# Fitting a minibinder to bacterial HPr

An exposed leucine sits amid several positively charged side chains at this site on the bacterial phosphocarrier protein HPr. A 68-residue minibinder faces it with its second and third helices.

Target sequence: MKEFKYTIKDPVGIHARPAGLLVKELTAFSSNVSIHRGEDSCDGKKLLAMMKLRVKQGEEIILRVEGPDEDAATAAAKAFIESTL

Starting binder: RIRILNRIRRIKRLAARKSSDEAKFLFKQMDEFEKEVEAAGGGVPGFSEEILFEIFDEVEDYIDDLPQ

Folding the sequences together gives this model.
């Protein structure tokens, strides 16, 4: 299992465009992905669930990845998130 | 209530008008959500209706900005 913590920098937060692109990126991997905002969490491969978290600028999320390609999936997600959110 | 389902189906129709891979991906995401709503009897467990329609507006705007 891999874990990645990140504080959102995007002034709008996790909105439809970056959320859609992130979900599409994560769907390419077979590993299970969850995104956590405090006590709330979502399947990282479901767009509407991710948007429901309503993550805003300055809030920390935790990405948790578990599966056969977890190293690759985490690296790809980290690169996307750090460059886009 | 079927108001949520009607909105999902509208978004799917808008996505279907685009040929890009992103539009096809968004169509699939909305289709899977539609099935969840249907299985739950037309409700949306865990969503407030206000937040849900705000999300639908954002997704629709994203689709409108996608290339043909």
């Amino acid at each position: 299992m891999k874990e990645f913590k990140y504080t959102i920098k995007d002034p709008v937060g996790i909105h439809a465009r970056p959320a859609g692109l992130l979900v599409k990126e994560l769907t390419a991997f077979s590993s299970n992905v969850s995104i956590h905002r405090g006590e709330d969490s979502c399947d990282g491969k479901k767009l509407l669930a991710m948007m429901k978290l309503r993550v805003k600028q300055g809030e920390e999320i935790i990405l948790r990845v578990e599966g056969p390609d977890e190293d690759a999936a985490t690296a790809a997600a980290k690169a996307f998130i750090e460059s886009t959110l | 209530r079927i108001r949520i389902l009607n909105r999902i189906r509208r978004i799917k129709r808008l996505a279907a008008r685009k040929s890009s891979d992103e539009a096809k991906f968004l169509f699939k995401q909305m289709d899977e959500f539609e099935k969840e709503v249907e299985a739950a009897g037309g409700g949306v467990p865990g969503f407030s209706e206000e937040i849900l329609f705000e999300i639908f507006d954002e997704v629709e705007d994203y689709i409108d900005d996608l290339p043909q």

That leucine is the target's L48. Every structure and binding outcome here is computed, and none comes from an experiment. Each variant edits the binder and is compared with the reference, the best design up to that point.

## 1. Y62R

Q: In what direction, if any, does Y62R move predicted binding?

A: Downward. On helix 3, the tyrosine rests against target A16 and R17. Arginine keeps only the R17 contact and brings two positive charges together, so repulsion probably contributes.

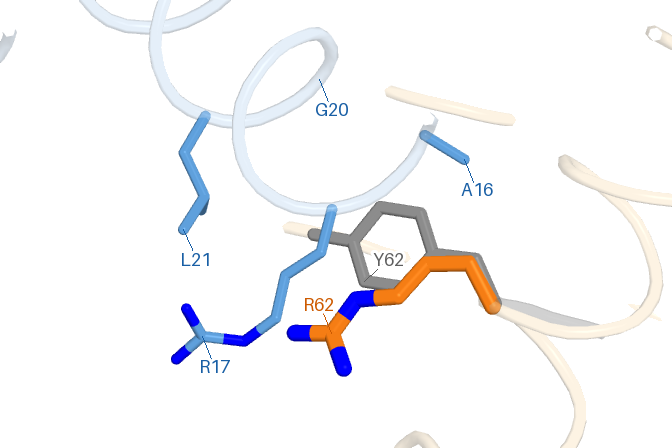
Y62R near target A16, R17, G20 and L21, with the old side chain gray, the new one orange and target residues blue. Here and below, any dashes link polar atoms that lie close in one sampled model; only those that persist from model to model count as bonds in the text.

## 2. F47I

Q: Does F47I compromise modelled binding?

A: No, it's an improvement, and it becomes the reference. This loop phenylalanine touches target L48 and K52, while isoleucine touches only K52. Binder G46 loses its backbone hydrogen bond to that lysine, but binder I51 now meets target R54, binder E58 bonds to the target's A16 backbone, and binder D65 pairs with target R17. The smaller side chain may let helix 3 settle more closely.

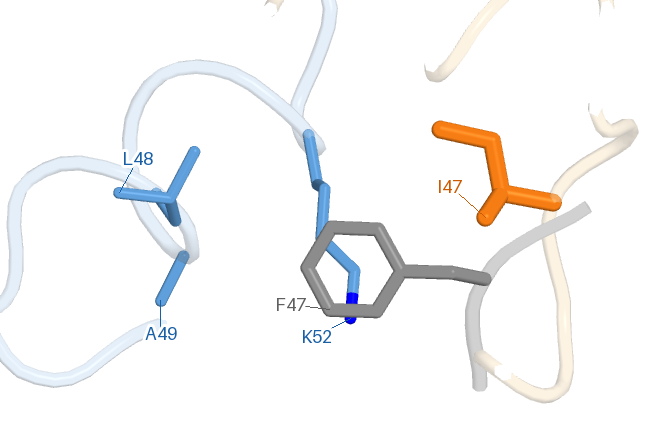
F47I beside target L48, A49 and K52.

## 3. F25L and E36D

Q: Is the F25L, E36D variant a predicted improvement?

A: No, it's a large step backward. On helix 2, leucine keeps the phenylalanine's contacts with target V23 and K24, but the shorter aspartate loses the glutamate's salt bridge to target K46. Binder E32 picks up that lysine, while binder Q29 stops packing against target L47. Either edit could be responsible.

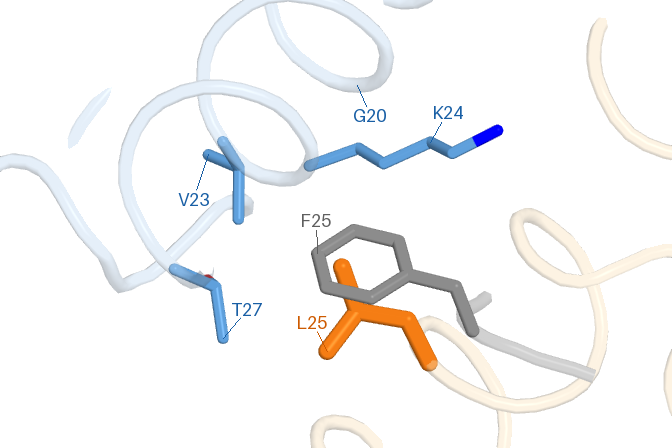
F25L among target G20, V23, K24 and T27.

## 4. F33E and E54D

Q: Are F33E and E54D expected to help or hurt?

A: They hurt badly. At position 33 on helix 2, glutamate still touches target L48 and adds a salt bridge to K52, but a charged group is probably poorer cover for leucine than a ring. On helix 3, shortening E54 breaks its salt bridge to target R54.

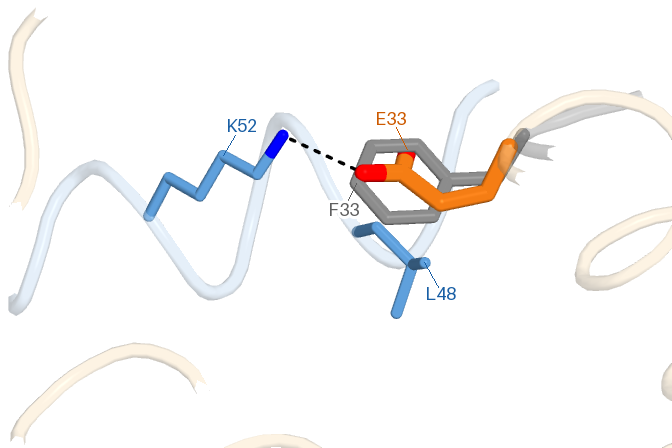
F33E with target L48 and K52.

## 5. E22M and Q29K

Q: Which way, if any, do E22M and Q29K move computed binding?

A: It stays put, and so does the reference. On helix 2, methionine lies against target G20, L21 and K24, where glutamate only grazes the surface. Binder Q29 hydrogen-bonds to the target backbone at K45 and L47; lysine keeps the K45 bond and the packing against L47. Binder D65 loses its salt bridge to target R17. Gains and losses may cancel.

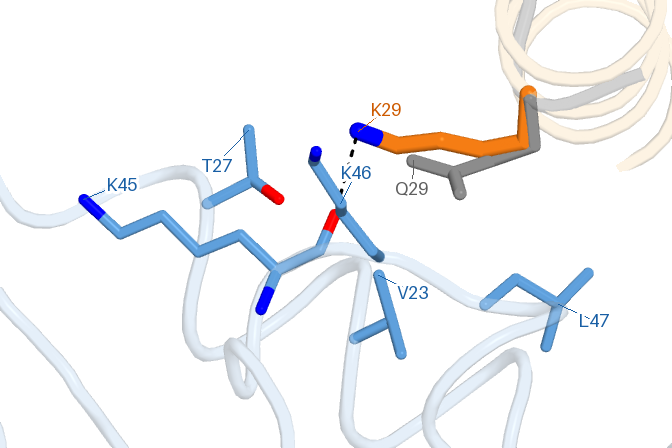
Q29K near target V23, T27, K45, K46 and L47.

## 6. F25Q and I51Y

Q: Do F25Q and I51Y compromise predicted binding?

A: Yes, severely. In the reference, binder F25 covers target V23 and K24, and binder I51, on helix 3, meets target R54. The variant cannot be placed reliably, so its contacts are unknown. Losing the hydrophobic ring at 25 is one plausible cause.

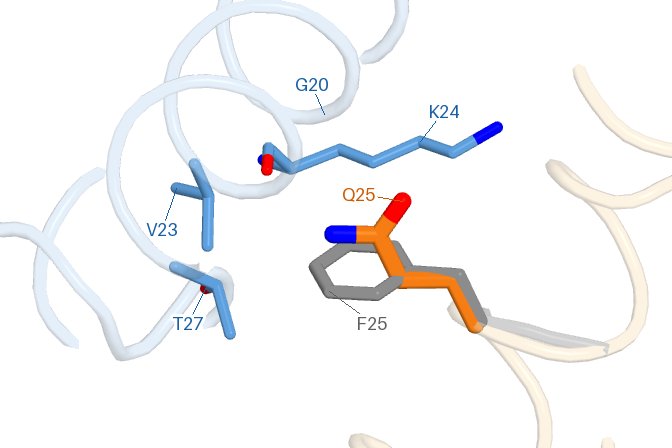
F25Q laid onto the reference's pose, with target G20, V23, K24 and T27.

## 7. M30A and V59F

Q: Does the M30A, V59F variant improve on the reference's modelled binding?

A: No, it falls far behind. On helix 2, alanine gives up the methionine's contact with target L48. On helix 3, valine touches target M51, whereas phenylalanine meets L47 and L48 instead. The added bulk apparently fails to replace the original packing.

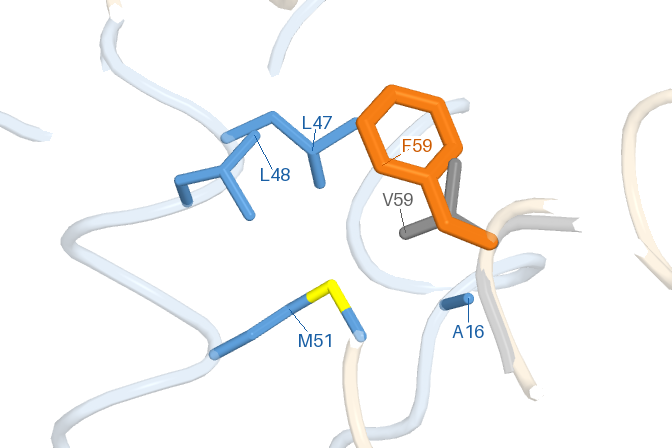
V59F among target A16, L47, L48 and M51.

## 8. Q29Y

Q: Does Q29Y help or hurt predicted binding?

A: It hurts greatly. Tyrosine lies against target K46, L47 and L48, and the backbone hydrogen bonds shift from K45 and L47 to L47 and L48. Despite some new contacts elsewhere, the helix 3 contacts that arrive with F47I disappear, suggesting that the ring shifts how the binder sits.

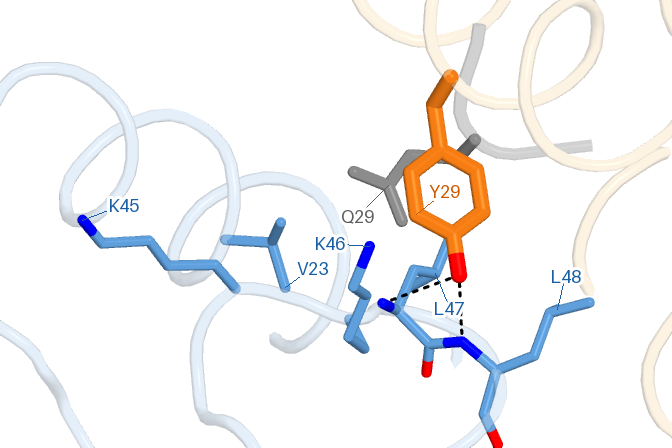
Q29Y beside target V23 and K45 through L48.

## 9. E22D and Q29R

Q: In what direction do E22D and Q29R move expected binding?

A: Sharply downward. No dependable bound arrangement emerges. Binder E22 has little contact to lose, so replacing the glutamine that bonds to the target backbone is the likelier cause, though the edits are not separated here.

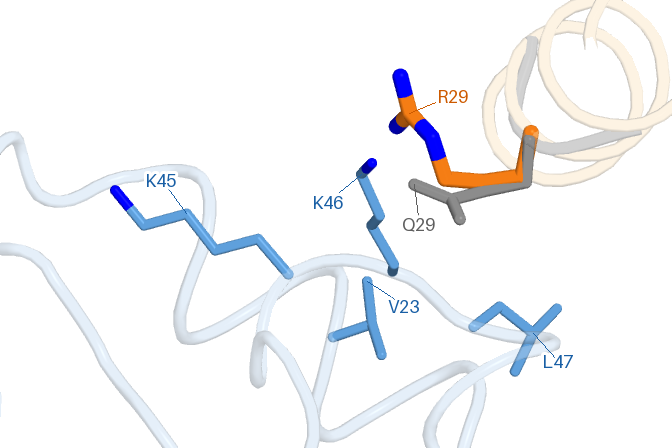
Q29R with target V23, K45, K46 and L47.

## 10. F33N and E36W

Q: Do F33N and E36W compromise computed binding?

A: Yes, heavily. Asparagine still reaches target L48 but offers less nonpolar surface than phenylalanine. Tryptophan forfeits the salt bridge to target K46 and finds no lasting partner. Both changes may cost more than the new contacts from binder P45 and L52 return.

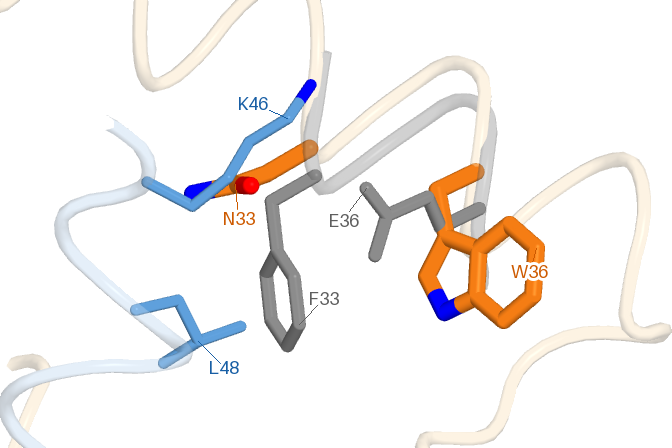
F33N and E36W near target K46 and L48.

## 11. E22D and E58Q

Q: Is the E22D, E58Q variant an improvement in predicted binding?

A: Yes, and both edits carry forward. Aspartate turns a glancing contact with target K24 into a salt bridge. On helix 3, glutamine keeps the glutamate's bond to the target's A16 backbone and its packing against M51, neither of which requires a charge. Binder E54 loses its salt bridge to target R54. Neither edit can be credited alone.

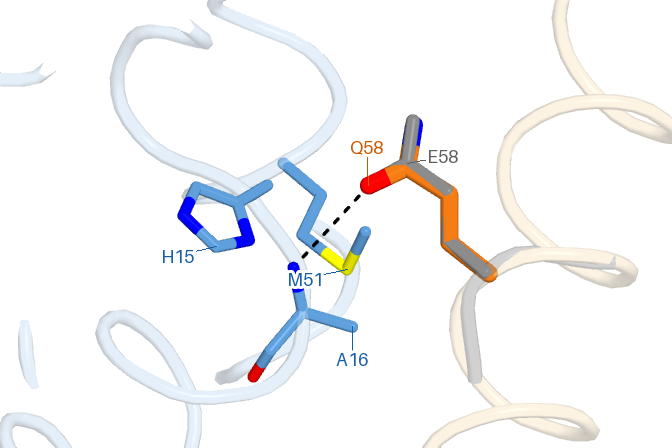
E58Q beside target H15, A16 and M51.

## 12. I51Y

Q: Does I51Y help or hurt modelled binding?

A: It hurts. Tyrosine keeps the contact with target R54 and adds a hydrogen bond to the target's M51 backbone, but binder V59 loses touch with that methionine. The new bond may not pay for the disturbed packing.

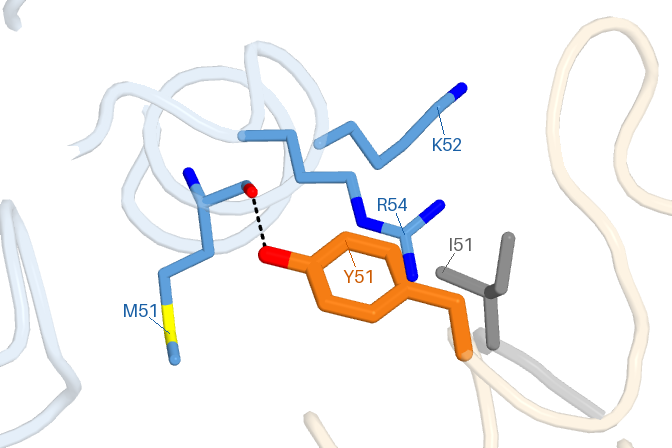
I51Y with target M51, K52 and R54.

## 13. Q29L

Q: Which way, if any, does Q29L move predicted binding?

A: Far downward, leaving no trustworthy model of the complex. Leucine is close to glutamine in size, but its side chain cannot hydrogen-bond to the target backbone at K45 and L47, which likely explains the loss.

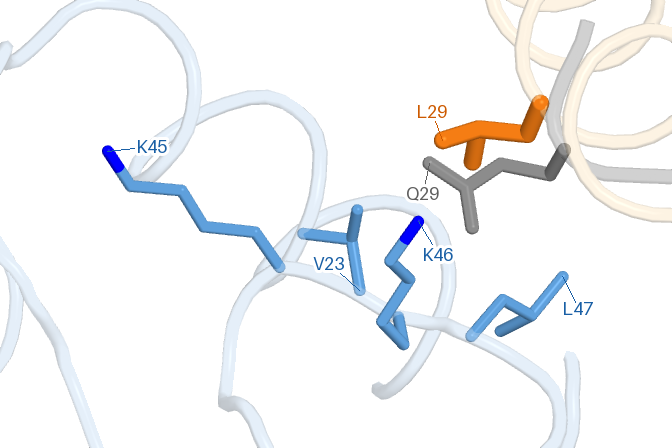
Q29L near target V23, K45, K46 and L47.

## 14. F25D and Q29L

Q: Do F25D and Q29L compromise expected binding?

A: Yes, drastically, and the binder's placement is again uncertain. The edits remove both the ring over target V23 and K24 and the amide that bonds to the target backbone. Q29L is very damaging alone, so the aspartate's share is unknown.

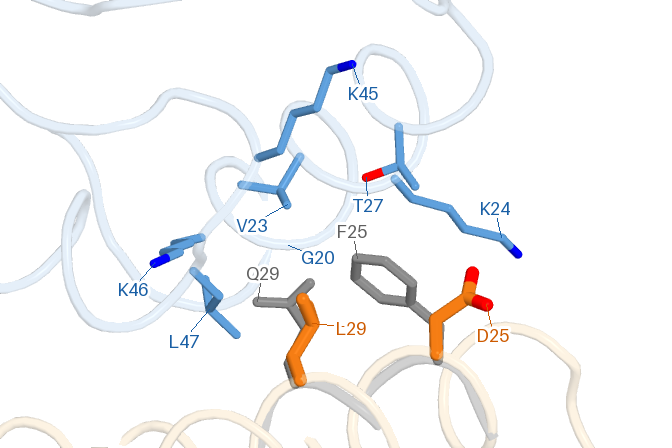
Q29L and F25D laid onto the reference's pose, with target G20, V23, K24, T27 and K45 through L47.

## 15. M30I

Q: Is the M30I variant a computed improvement?

A: No, it's on par, and is not kept. Isoleucine loses the methionine's contact with target L48, while binder F25 gains one with target T27. The methionine's contact appears dispensable here.

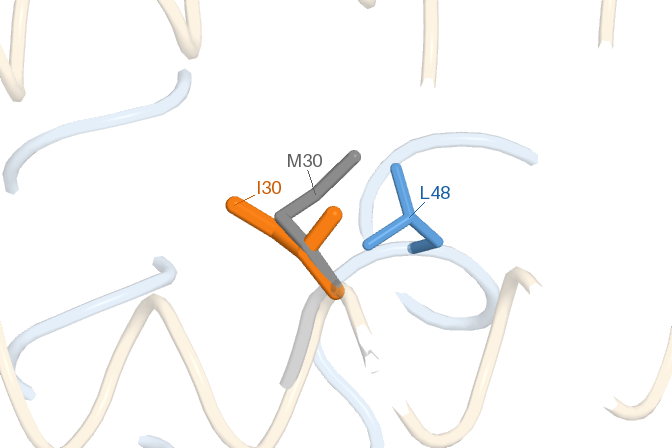
M30I beside target L48.

## 16. R1S and D22E

Q: Do R1S and D22E help or hurt predicted binding?

A: They help, and this variant becomes the reference. Neither arginine nor serine at the binder's N-terminus holds a target contact, and restoring E22 trades the salt bridge to target K24 for a faint brush with L21 and K24. The contacts do not explain the gain.

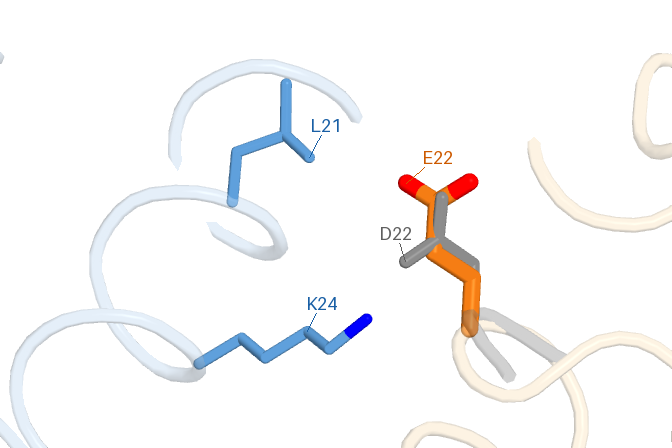
D22E with target L21 and K24.

## 17. L26I and F33Y

Q: In what direction, if any, do L26I and F33Y move modelled binding?

A: Neither way, so the reference stands. On helix 2, isoleucine gives up the leucine's marginal contact with target L47. Tyrosine keeps a ring against target L48 and adds a hydrogen bond to K52, suggesting there is room for its hydroxyl.

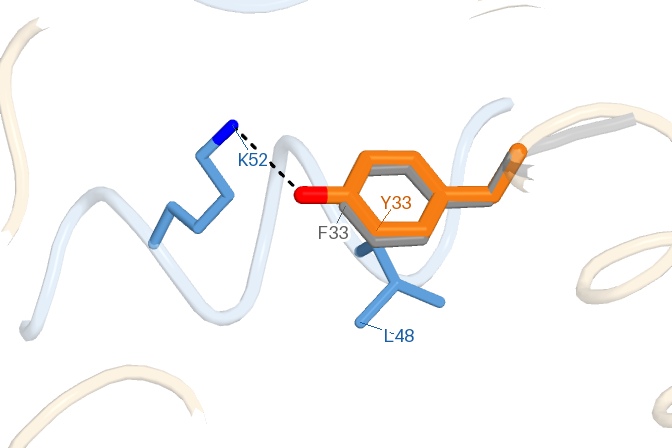
F33Y near target L48 and K52.

## 18. F33W and P45W

Q: Do F33W and P45W compromise predicted binding?

A: Yes, by a wide margin. Binder W33 still meets target L48, but binder F56 no longer does, perhaps crowded out by the larger ring. In the binder's loop, W45 only skims target K52, as proline does, though removing proline could also reshape that loop.

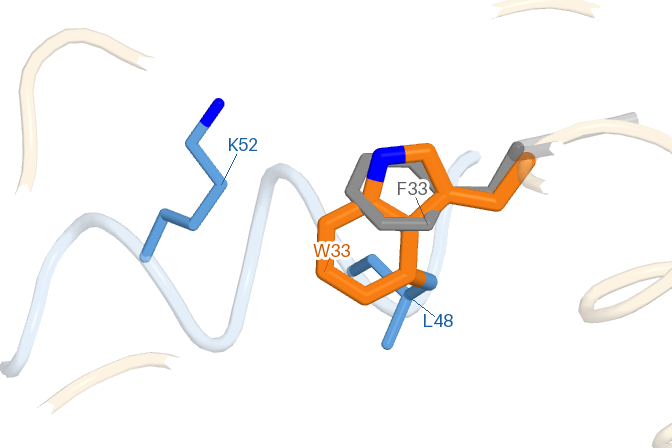
F33W beside target L48 and K52.

## What HPr wants from a binder

The best design is variant 16, which carries R1S, F47I and E58Q and is predicted, with a confidently modelled interface, to bind far better than the start.

Final binder: SIRILNRIRRIKRLAARKSSDEAKFLFKQMDEFEKEVEAAGGGVPGISEEILFEIFDQVEDYIDDLPQ

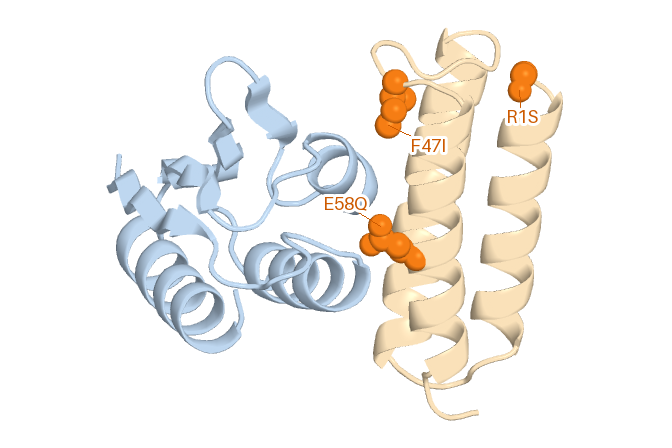
The final complex, with the target pale blue, the binder pale orange and side chains that differ from the start as orange spheres.

The predictions favor nonpolar cover for target L48 and M51, supplied by binder M30, F33, I55, F56 and V59. Phenylalanine or tyrosine suits position 33, and position 30 also accepts isoleucine. Around this center, they favor binder F25 against target V23 and K24, binder Y62 against target A16 and R17, and isoleucine over the aromatic residues tried at binder positions 47 and 51.

The favored polar contacts are binder Q29 bonding to the target backbone at K45 and L47, binder Q58 bonding to it at A16, and binder E36 reaching target K46. The evidence for positions 25, 33, 36, 58 and 59 comes only from paired edits, and positions 55 and 56 are untested.

The predictions argue against leucine or tyrosine at binder position 29, a positive charge facing target R17, and bulk that displaces neighboring packing. An extra hydrogen bond or salt bridge does not by itself promise better predicted binding.